# Designing a minibinder for a putative pre-16S rRNA nuclease

Target, a putative pre-16S rRNA nuclease from Alphaproteobacteria: MLFLDPSHLPKGPLMGVDPGSKTLGIAVCNTDRTVITPLTTIARTKFTEDARELLRLYDERKCRGLVVGLPLHMDGGDGRRAQSARSFVTNLLRIRDLPVAYEDERLSTFAAAERLIEAGVKPAGHKAMIDAEAAAVILASAIERIEQQAGGGQS

Starting binder: GLSEEDRRRIRREYERERSIFRRIVAILVPLVGEDLKDYSRFFEVANEILEEIRERYLRALAQ

A model of the two together, with the target as the first chain:
Amino acid sequence: MLFLDPSHLPKGPLMGVDPGSKTLGIAVCNTDRTVITPLTTIARTKFTEDARELLRLYDERKCRGLVVGLPLHMDGGDGRRAQSARSFVTNLLRIRDLPVAYEDERLSTFAAAERLIEAGVKPAGHKAMIDAEAAAVILASAIERIEQQAGGGQS
Amino acid sequence: GLSEEDRRRIRREYERERSIFRRIVAILVPLVGEDLKDYSRFFEVANEILEEIRERYLRALAQ
Repeated sequence: MLFLDPSHLPKGPLMGVDPGSKTLGIAVCNTDRTVITPLTTIARTKFTEDARELLRLYDERKCRGLVVGLPLHMDGGDGRRAQSARSFVTNLLRIRDLPVAYEDERLSTFAAAERLIEAGVKPAGHKAMIDAEAAAVILASAIERIEQQAGGGQS
Repeated sequence: GLSEEDRRRIRREYERERSIFRRIVAILVPLVGEDLKDYSRFFEVANEILEEIRERYLRALAQ
């Protein structure tokens, strides 16, 4: 089920996804959402194989929801990357109906993360590690939004 | 002039953006190259971004 934003996702562990053209960056968080871990990068081949691996990790980590980065243009319009992300989610939900929400990547924090990566992150690990770390940034932003909606309270 | 509600909103947005950015830095630090130039450049850019966030906040309060 696609939700309006991450604040509507069920309680428990979440998975974050950075859906690239050649890779899927994967991050997860713990039950309390206090620890975010860049988990791995899936090398894309066929959609069905990509989805199977993502869902395997999702089940292994007992995730209760999926956060997918949505790389909109700064004016709010969809580019090719945003359309690809939406298609990925649409196709995934045909395979399994799980709680999904987009995290809007237009915030200055995503542009800032890219600037930091270019400034000092090791070139050799750049592609593989960036995708998982980008997923962790996506997940961090979503968790901050969720905590703001909930007033930061414990339930 | 700005209302008290506007000032609180602007402060909350600043604190949120700063908090998210600091979390991003923490995630990325382990991936910084071992060269001192890489560390220096990384933190130089991080400080520039923090200053940009602070300047936007101060500008919003000056309205």

All structures and binding outcomes here are computed predictions, with no measured affinities behind them.

## Trial 1: Glu17→Asp/Ile49→Met

The starting binder is the current lead. Its Glu17, in helix 1, hydrogen-bonds to target Ser108, and its Ile49, in helix 2, rests against target Ala112, Arg115 and Leu116. Is it improved by Glu17→Asp/Ile49→Met?

Prediction: It appears not; binding worsens. Met49 keeps the same partners, but Asp17 makes no steady contact, perhaps being too short, and binder Val45 loses target Leu116. Either change could be responsible.

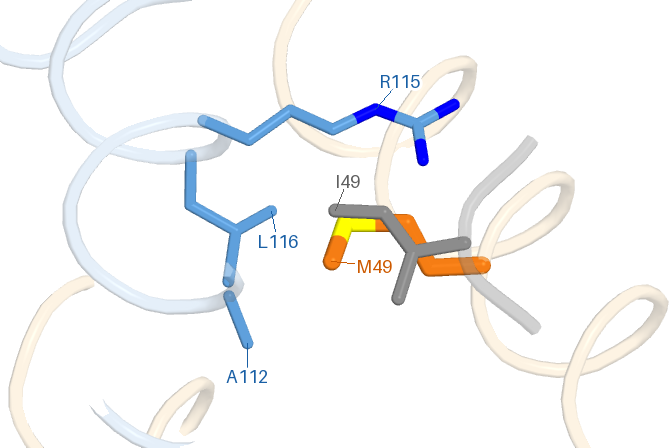
Ile49→Met beside target Ala112, Arg115 and Leu116, with the old side chain gray, the new one orange and target residues blue. Only one of the repeated predictions is pictured each time, with dashes for its possible hydrogen bonds; some don't hold up in repeat predictions, and the text doesn't count them.

## Trial 2: Leu31→Asn/Val45→Pro

Binder Leu31, in helix 1, touches target Val121 and Glu133, while Val45, in helix 2, meets target Arg115, Leu116 and Ala119. Would Leu31→Asn/Val45→Pro be expected to raise or lower binding relative to the current lead?

Prediction: Lower it sharply, most likely. No reliable bound arrangement emerges. Asparagine makes a hydrophobic contact polar and proline tends to break helices, so both are plausible causes.

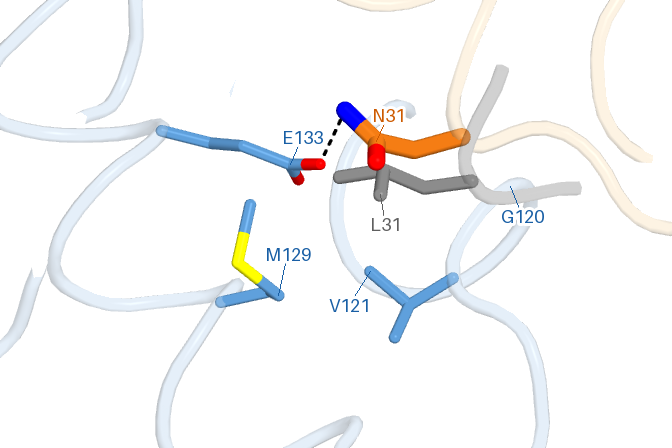
Leu31→Asn with target Gly120, Val121, Met129 and Glu133.

## Trial 3: Glu52→Tyr

Binder Glu52, in helix 2, forms a salt bridge with target Arg115. If we introduce Glu52→Tyr, should we expect improvement?

Prediction: No, expect a steep decline. The binder's placement becomes uncertain. Tyrosine is bulky and neutral, which suggests that the charge pairing matters here.

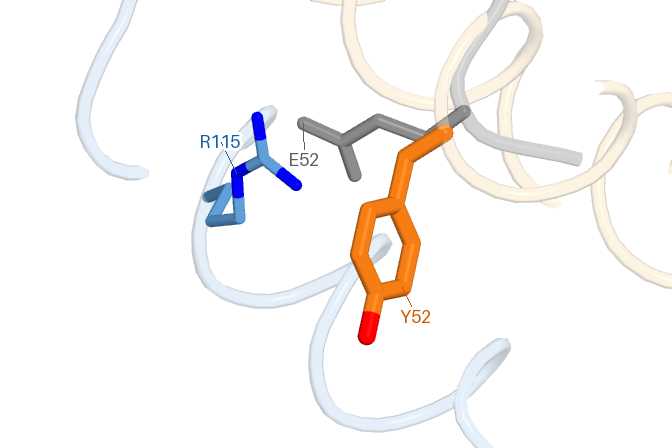
Glu52→Tyr near target Arg115, with the variant laid onto the earlier design's pose.

## Trial 4: Gly33→Ile

Binder Gly33, in the loop between the helices, makes a backbone-to-backbone hydrogen bond with target Gly120. Does Gly33→Ile leave the target more firmly bound?

Prediction: No, less firmly. Ile33 only grazes Gly120, and the hydrogen bond is gone. The loop may need a backbone shape that glycine adopts easily and branched isoleucine resists.

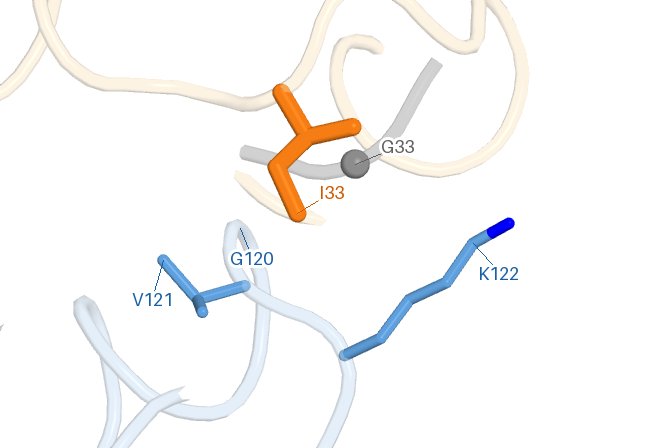
Gly33→Ile beside target Gly120, Val121 and Lys122.

## Trial 5: Arg41→Met

Binder Arg41, in helix 2, lies against target Ala119. Does Arg41→Met enhance binding?

Prediction: No, it greatly reduces binding. The complex cannot be modelled with confidence. Methionine could in principle cover an alanine too, so the original contact does not explain this result.

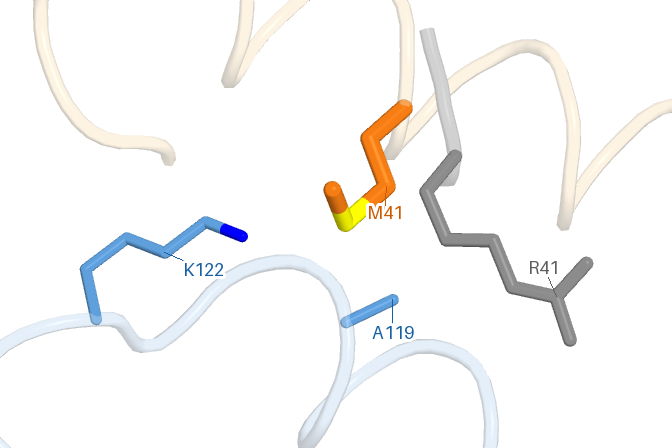
Arg41→Met near target Ala119 and Lys122.

## Trial 6: Ile24→Asn/Phe42→Leu

Binder Ile24, in helix 1, sits against target Ala113 and Val137, and Phe42, in helix 2, covers target Leu116 and Gly120. Is the binder improved by Ile24→Asn/Phe42→Leu?

Prediction: It appears not; binding becomes far worse. No dependable binding mode is found. Asparagine brings an amide to a nonpolar patch and leucine covers less than the ring does, but their effects cannot be separated.

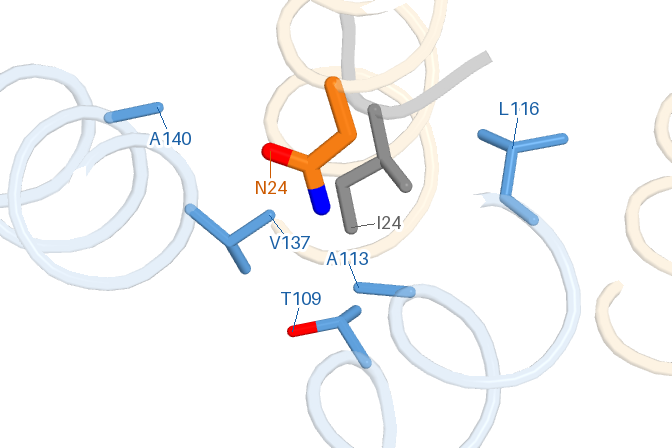
Ile24→Asn among target Thr109, Ala113, Leu116, Val137 and Ala140.

## Trial 7: Ile27→Asn

Binder Ile27, in helix 1, contacts target Pro38 and Ala136. Would Ile27→Asn be expected to raise or lower binding?

Prediction: Lower it, most likely. Asn27 keeps Pro38 but loses Ala136. Binder Leu28 gains target Val121, while binder Arg23 loses its salt bridge to target Glu144 and binder Leu31 loses target Glu133. A polar group probably suits this nonpolar spot poorly and unsettles the helix's fit.

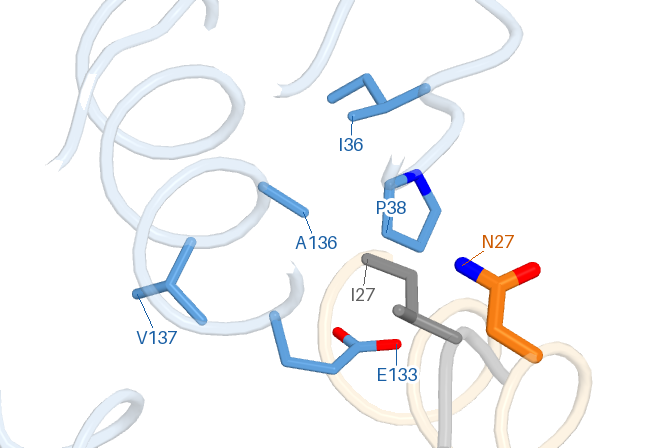
Ile27→Asn with target Ile36, Pro38, Glu133, Ala136 and Val137.

## Trial 8: Leu28→Ala

Binder Leu28, in helix 1, reaches target Leu116, Ile117 and Glu133. Should we expect Leu28→Ala to improve the binder?

Prediction: No, expect a decline. How the variant sits on the target is unclear. Alanine's lone methyl group probably leaves a gap beside the two hydrophobic target residues.

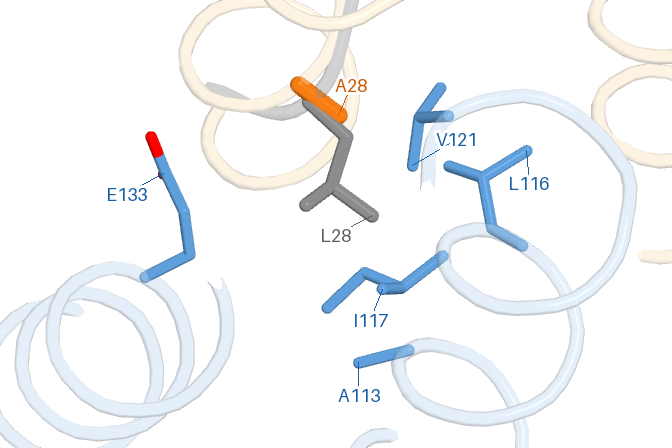
Leu28→Ala among target Ala113, Leu116, Ile117, Val121 and Glu133.

## Trial 9: Arg16→Phe/Arg23→Lys

In the binder's helix 1, Arg16 touches target Gln148, while Arg23 touches target Ala140 and forms a salt bridge with Glu144. Does Arg16→Phe/Arg23→Lys hold the target more firmly than the current lead does?

Prediction: Yes, more firmly, and this variant becomes the current lead. Phe16 spreads across target Arg106, Glu144, Arg145 and Gln148. Lys23 lies along Ala140 and Glu144 and pairs with both Glu144 and Glu147. The ring's broader coverage and the added charge pairing could each help, though neither is tested alone.

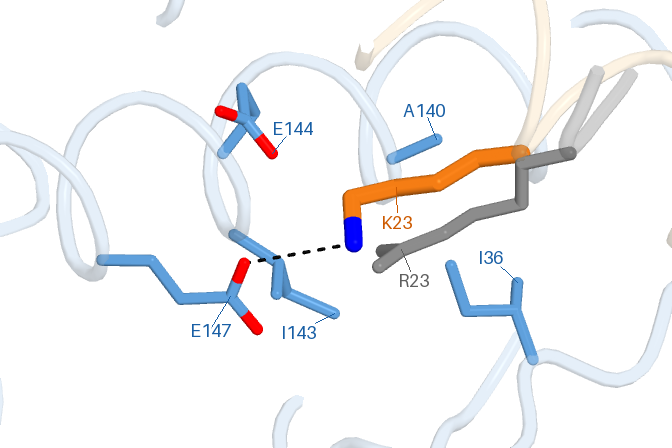
Arg23→Lys with target Ile36, Ala140, Ile143, Glu144 and Glu147.

## Trial 10: Leu28→Ala

With Phe16 and Lys23 in place, binder Leu28 still contacts target Leu116, Ile117 and Glu133. Does Leu28→Ala enhance binding in this setting?

Prediction: No, it reduces binding drastically. Ala28 only brushes Leu116, and binder Ile49 also loses that residue. Alanine fares poorly in both backgrounds, suggesting that this site needs hydrophobic bulk.

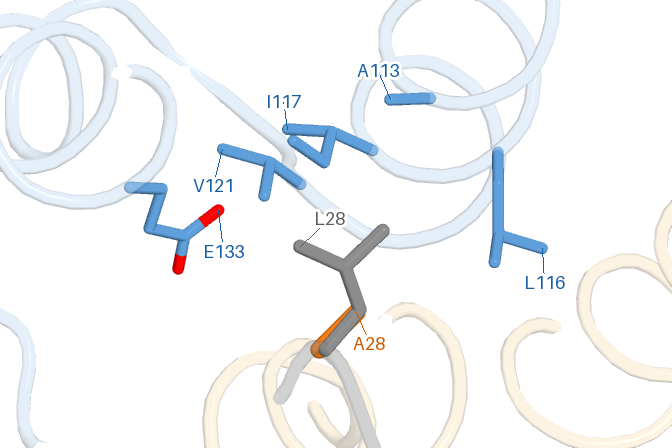
Leu28→Ala with target Ala113, Leu116, Ile117, Val121 and Glu133.

## Trial 11: Ser19→Gly

In the current lead, Ser19 of helix 1 rests against target Glu144 and hydrogen-bonds to it. Is the binder improved by Ser19→Gly?

Prediction: It appears so, and Gly19 joins the current lead. It has only marginal contact with Glu144. Giving up a hydrogen bond would normally be a cost, as would placing glycine in a helix, so the contacts do not account for the gain.

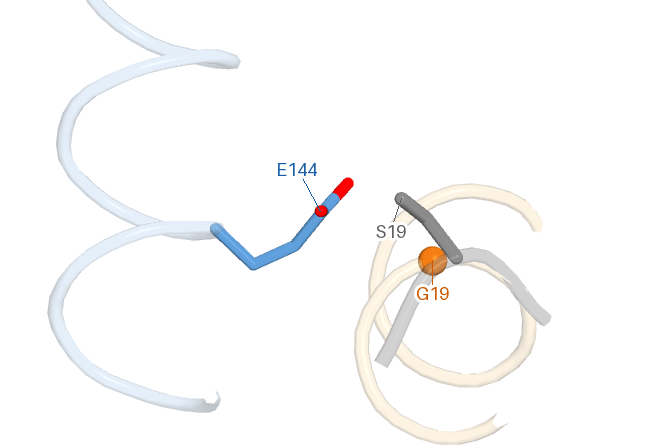
Ser19→Gly beside target Glu144.

## Trial 12: Ile20→Val

Binder Ile20, in helix 1, now contacts target Ser141 and Glu144. Would Ile20→Val be expected to raise or lower binding?

Prediction: Raise it, most likely, so Val20 is carried into the current lead. It keeps both partners. Binder Phe42 regains contact with target Gly120, although binder Glu13 loses a salt bridge to target Arg106. A slightly smaller branched side chain may let the binder settle more comfortably.

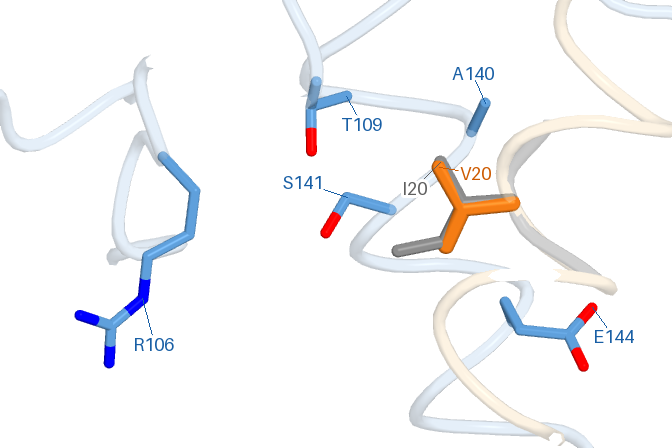
Ile20→Val among target Arg106, Thr109, Ala140, Ser141 and Glu144.

## Trial 13: Glu15→Arg

Binder Glu15, in helix 1, only skims target Glu144 and Gln148. If we introduce Glu15→Arg, should we expect improvement?

Prediction: No, expect no meaningful change, and the current lead keeps Glu15. Arg15 makes a hydrogen bond to Gln148 involving the backbone. At this exposed edge, such a bond may be worth little more than one to water.

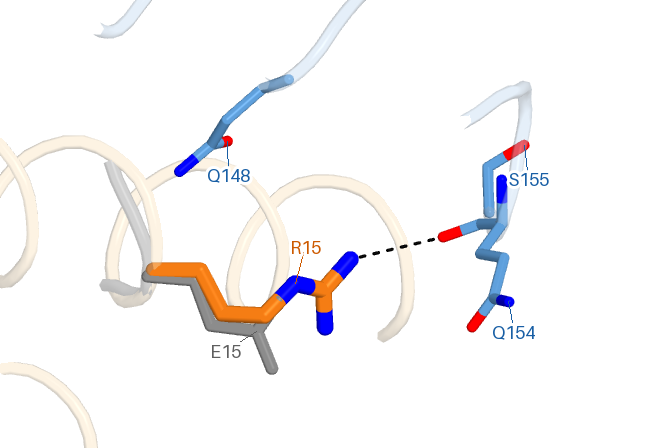
Glu15→Arg near target Gln148, Gln154 and Ser155.

## Trial 14: Val25→Ser

Binder Val25, in helix 1, has just a glancing contact with target Leu116. Does Val25→Ser leave the target more firmly bound?

Prediction: No, much less firmly. Ser25 makes the same faint contact, so the interface offers no explanation. Valine may instead support the packing between the binder's own helices.

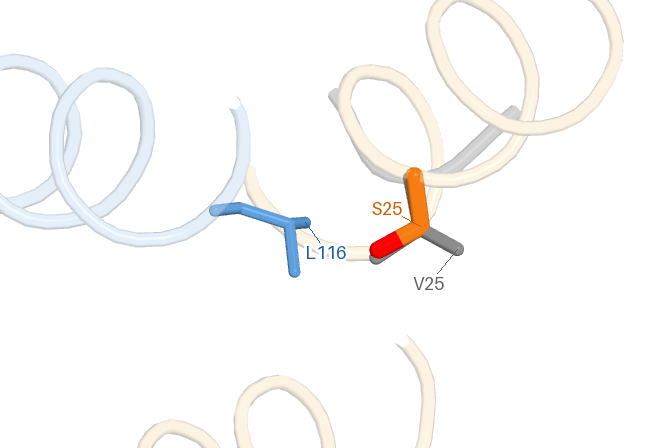
Val25→Ser near target Leu116.

## Trial 15: Val20→Thr

Binder Val20 sits against target Ser141 and Glu144. Does Val20→Thr enhance binding?

Prediction: No, binding is essentially unaltered, and Val20 stays. Threonine has nearly the same shape and keeps both contacts. Together with the earlier result for isoleucine, this suggests that size matters more than polarity between these polar neighbors.

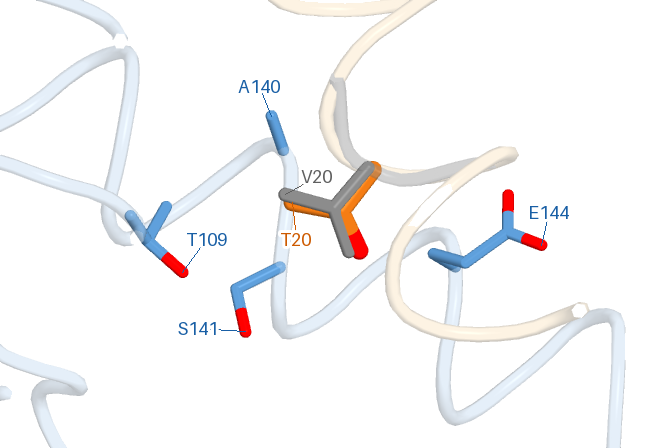
Val20→Thr with target Thr109, Ala140, Ser141 and Glu144.

## Trial 16: Phe21→Tyr

Binder Phe21, in helix 1, lies against target Ala112 and Leu116. Is the binder improved by Phe21→Tyr?

Prediction: It appears not; binding worsens, and Phe21 stays. Tyr21 keeps Leu116 but loses Ala112, and binder Val45 also loses Leu116. The added hydroxyl probably fits badly in this snug, nonpolar cluster.

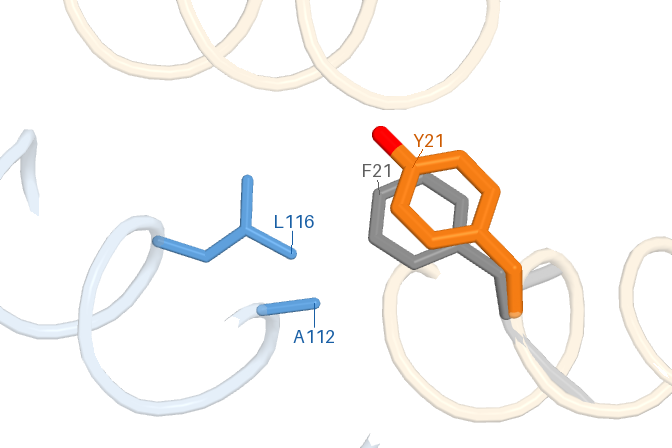
Phe21→Tyr beside target Ala112 and Leu116.

## The final design

The best design is the one from trial 12, carrying Arg16→Phe/Ser19→Gly/Ile20→Val/Arg23→Lys. It is predicted to bind far better than the starting binder, and its interface is modelled with confidence.

Final binder: GLSEEDRRRIRREYEFERGVFRKIVAILVPLVGEDLKDYSRFFEVANEILEEIRERYLRALAQ

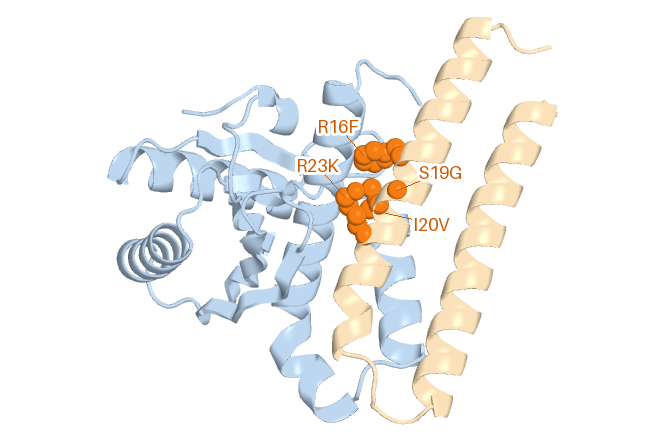
The whole final complex, with the target pale blue, the binder pale orange and side chains that differ from the start as orange spheres.

## What this target wants from a binder

The predictions favor a hydrophobic center built around target Leu116, which binder Phe21, Leu28, Phe42, Val45 and Ile49 all touch. Binder Ile24 extends it to target Ala113 and Val137, and Ile27 to Pro38 and Ala136. Single changes support an unsubstituted ring at 21, a nonpolar side chain at 27 and bulk at 28. Binder positions 24, 31, 42, 45 and 49 are changed only in pairs, so their individual needs are less certain.

Around that center, the predictions favor an acidic binder residue at 52 facing target Arg115, and glycine at 33 for the backbone bond to target Gly120. The gains all come in helix 1, near target Glu144: Phe16 and Lys23 together, with the lysine bridging Glu144 and Glu147, then glycine at 19 and a compact valine at 20, where threonine does about as well.

The predictions argue against making the center smaller or more polar, or putting a bulky residue at loop position 33. They also favor keeping binder Val25 and Arg41, whose replacement is very costly despite their modest contact with the target.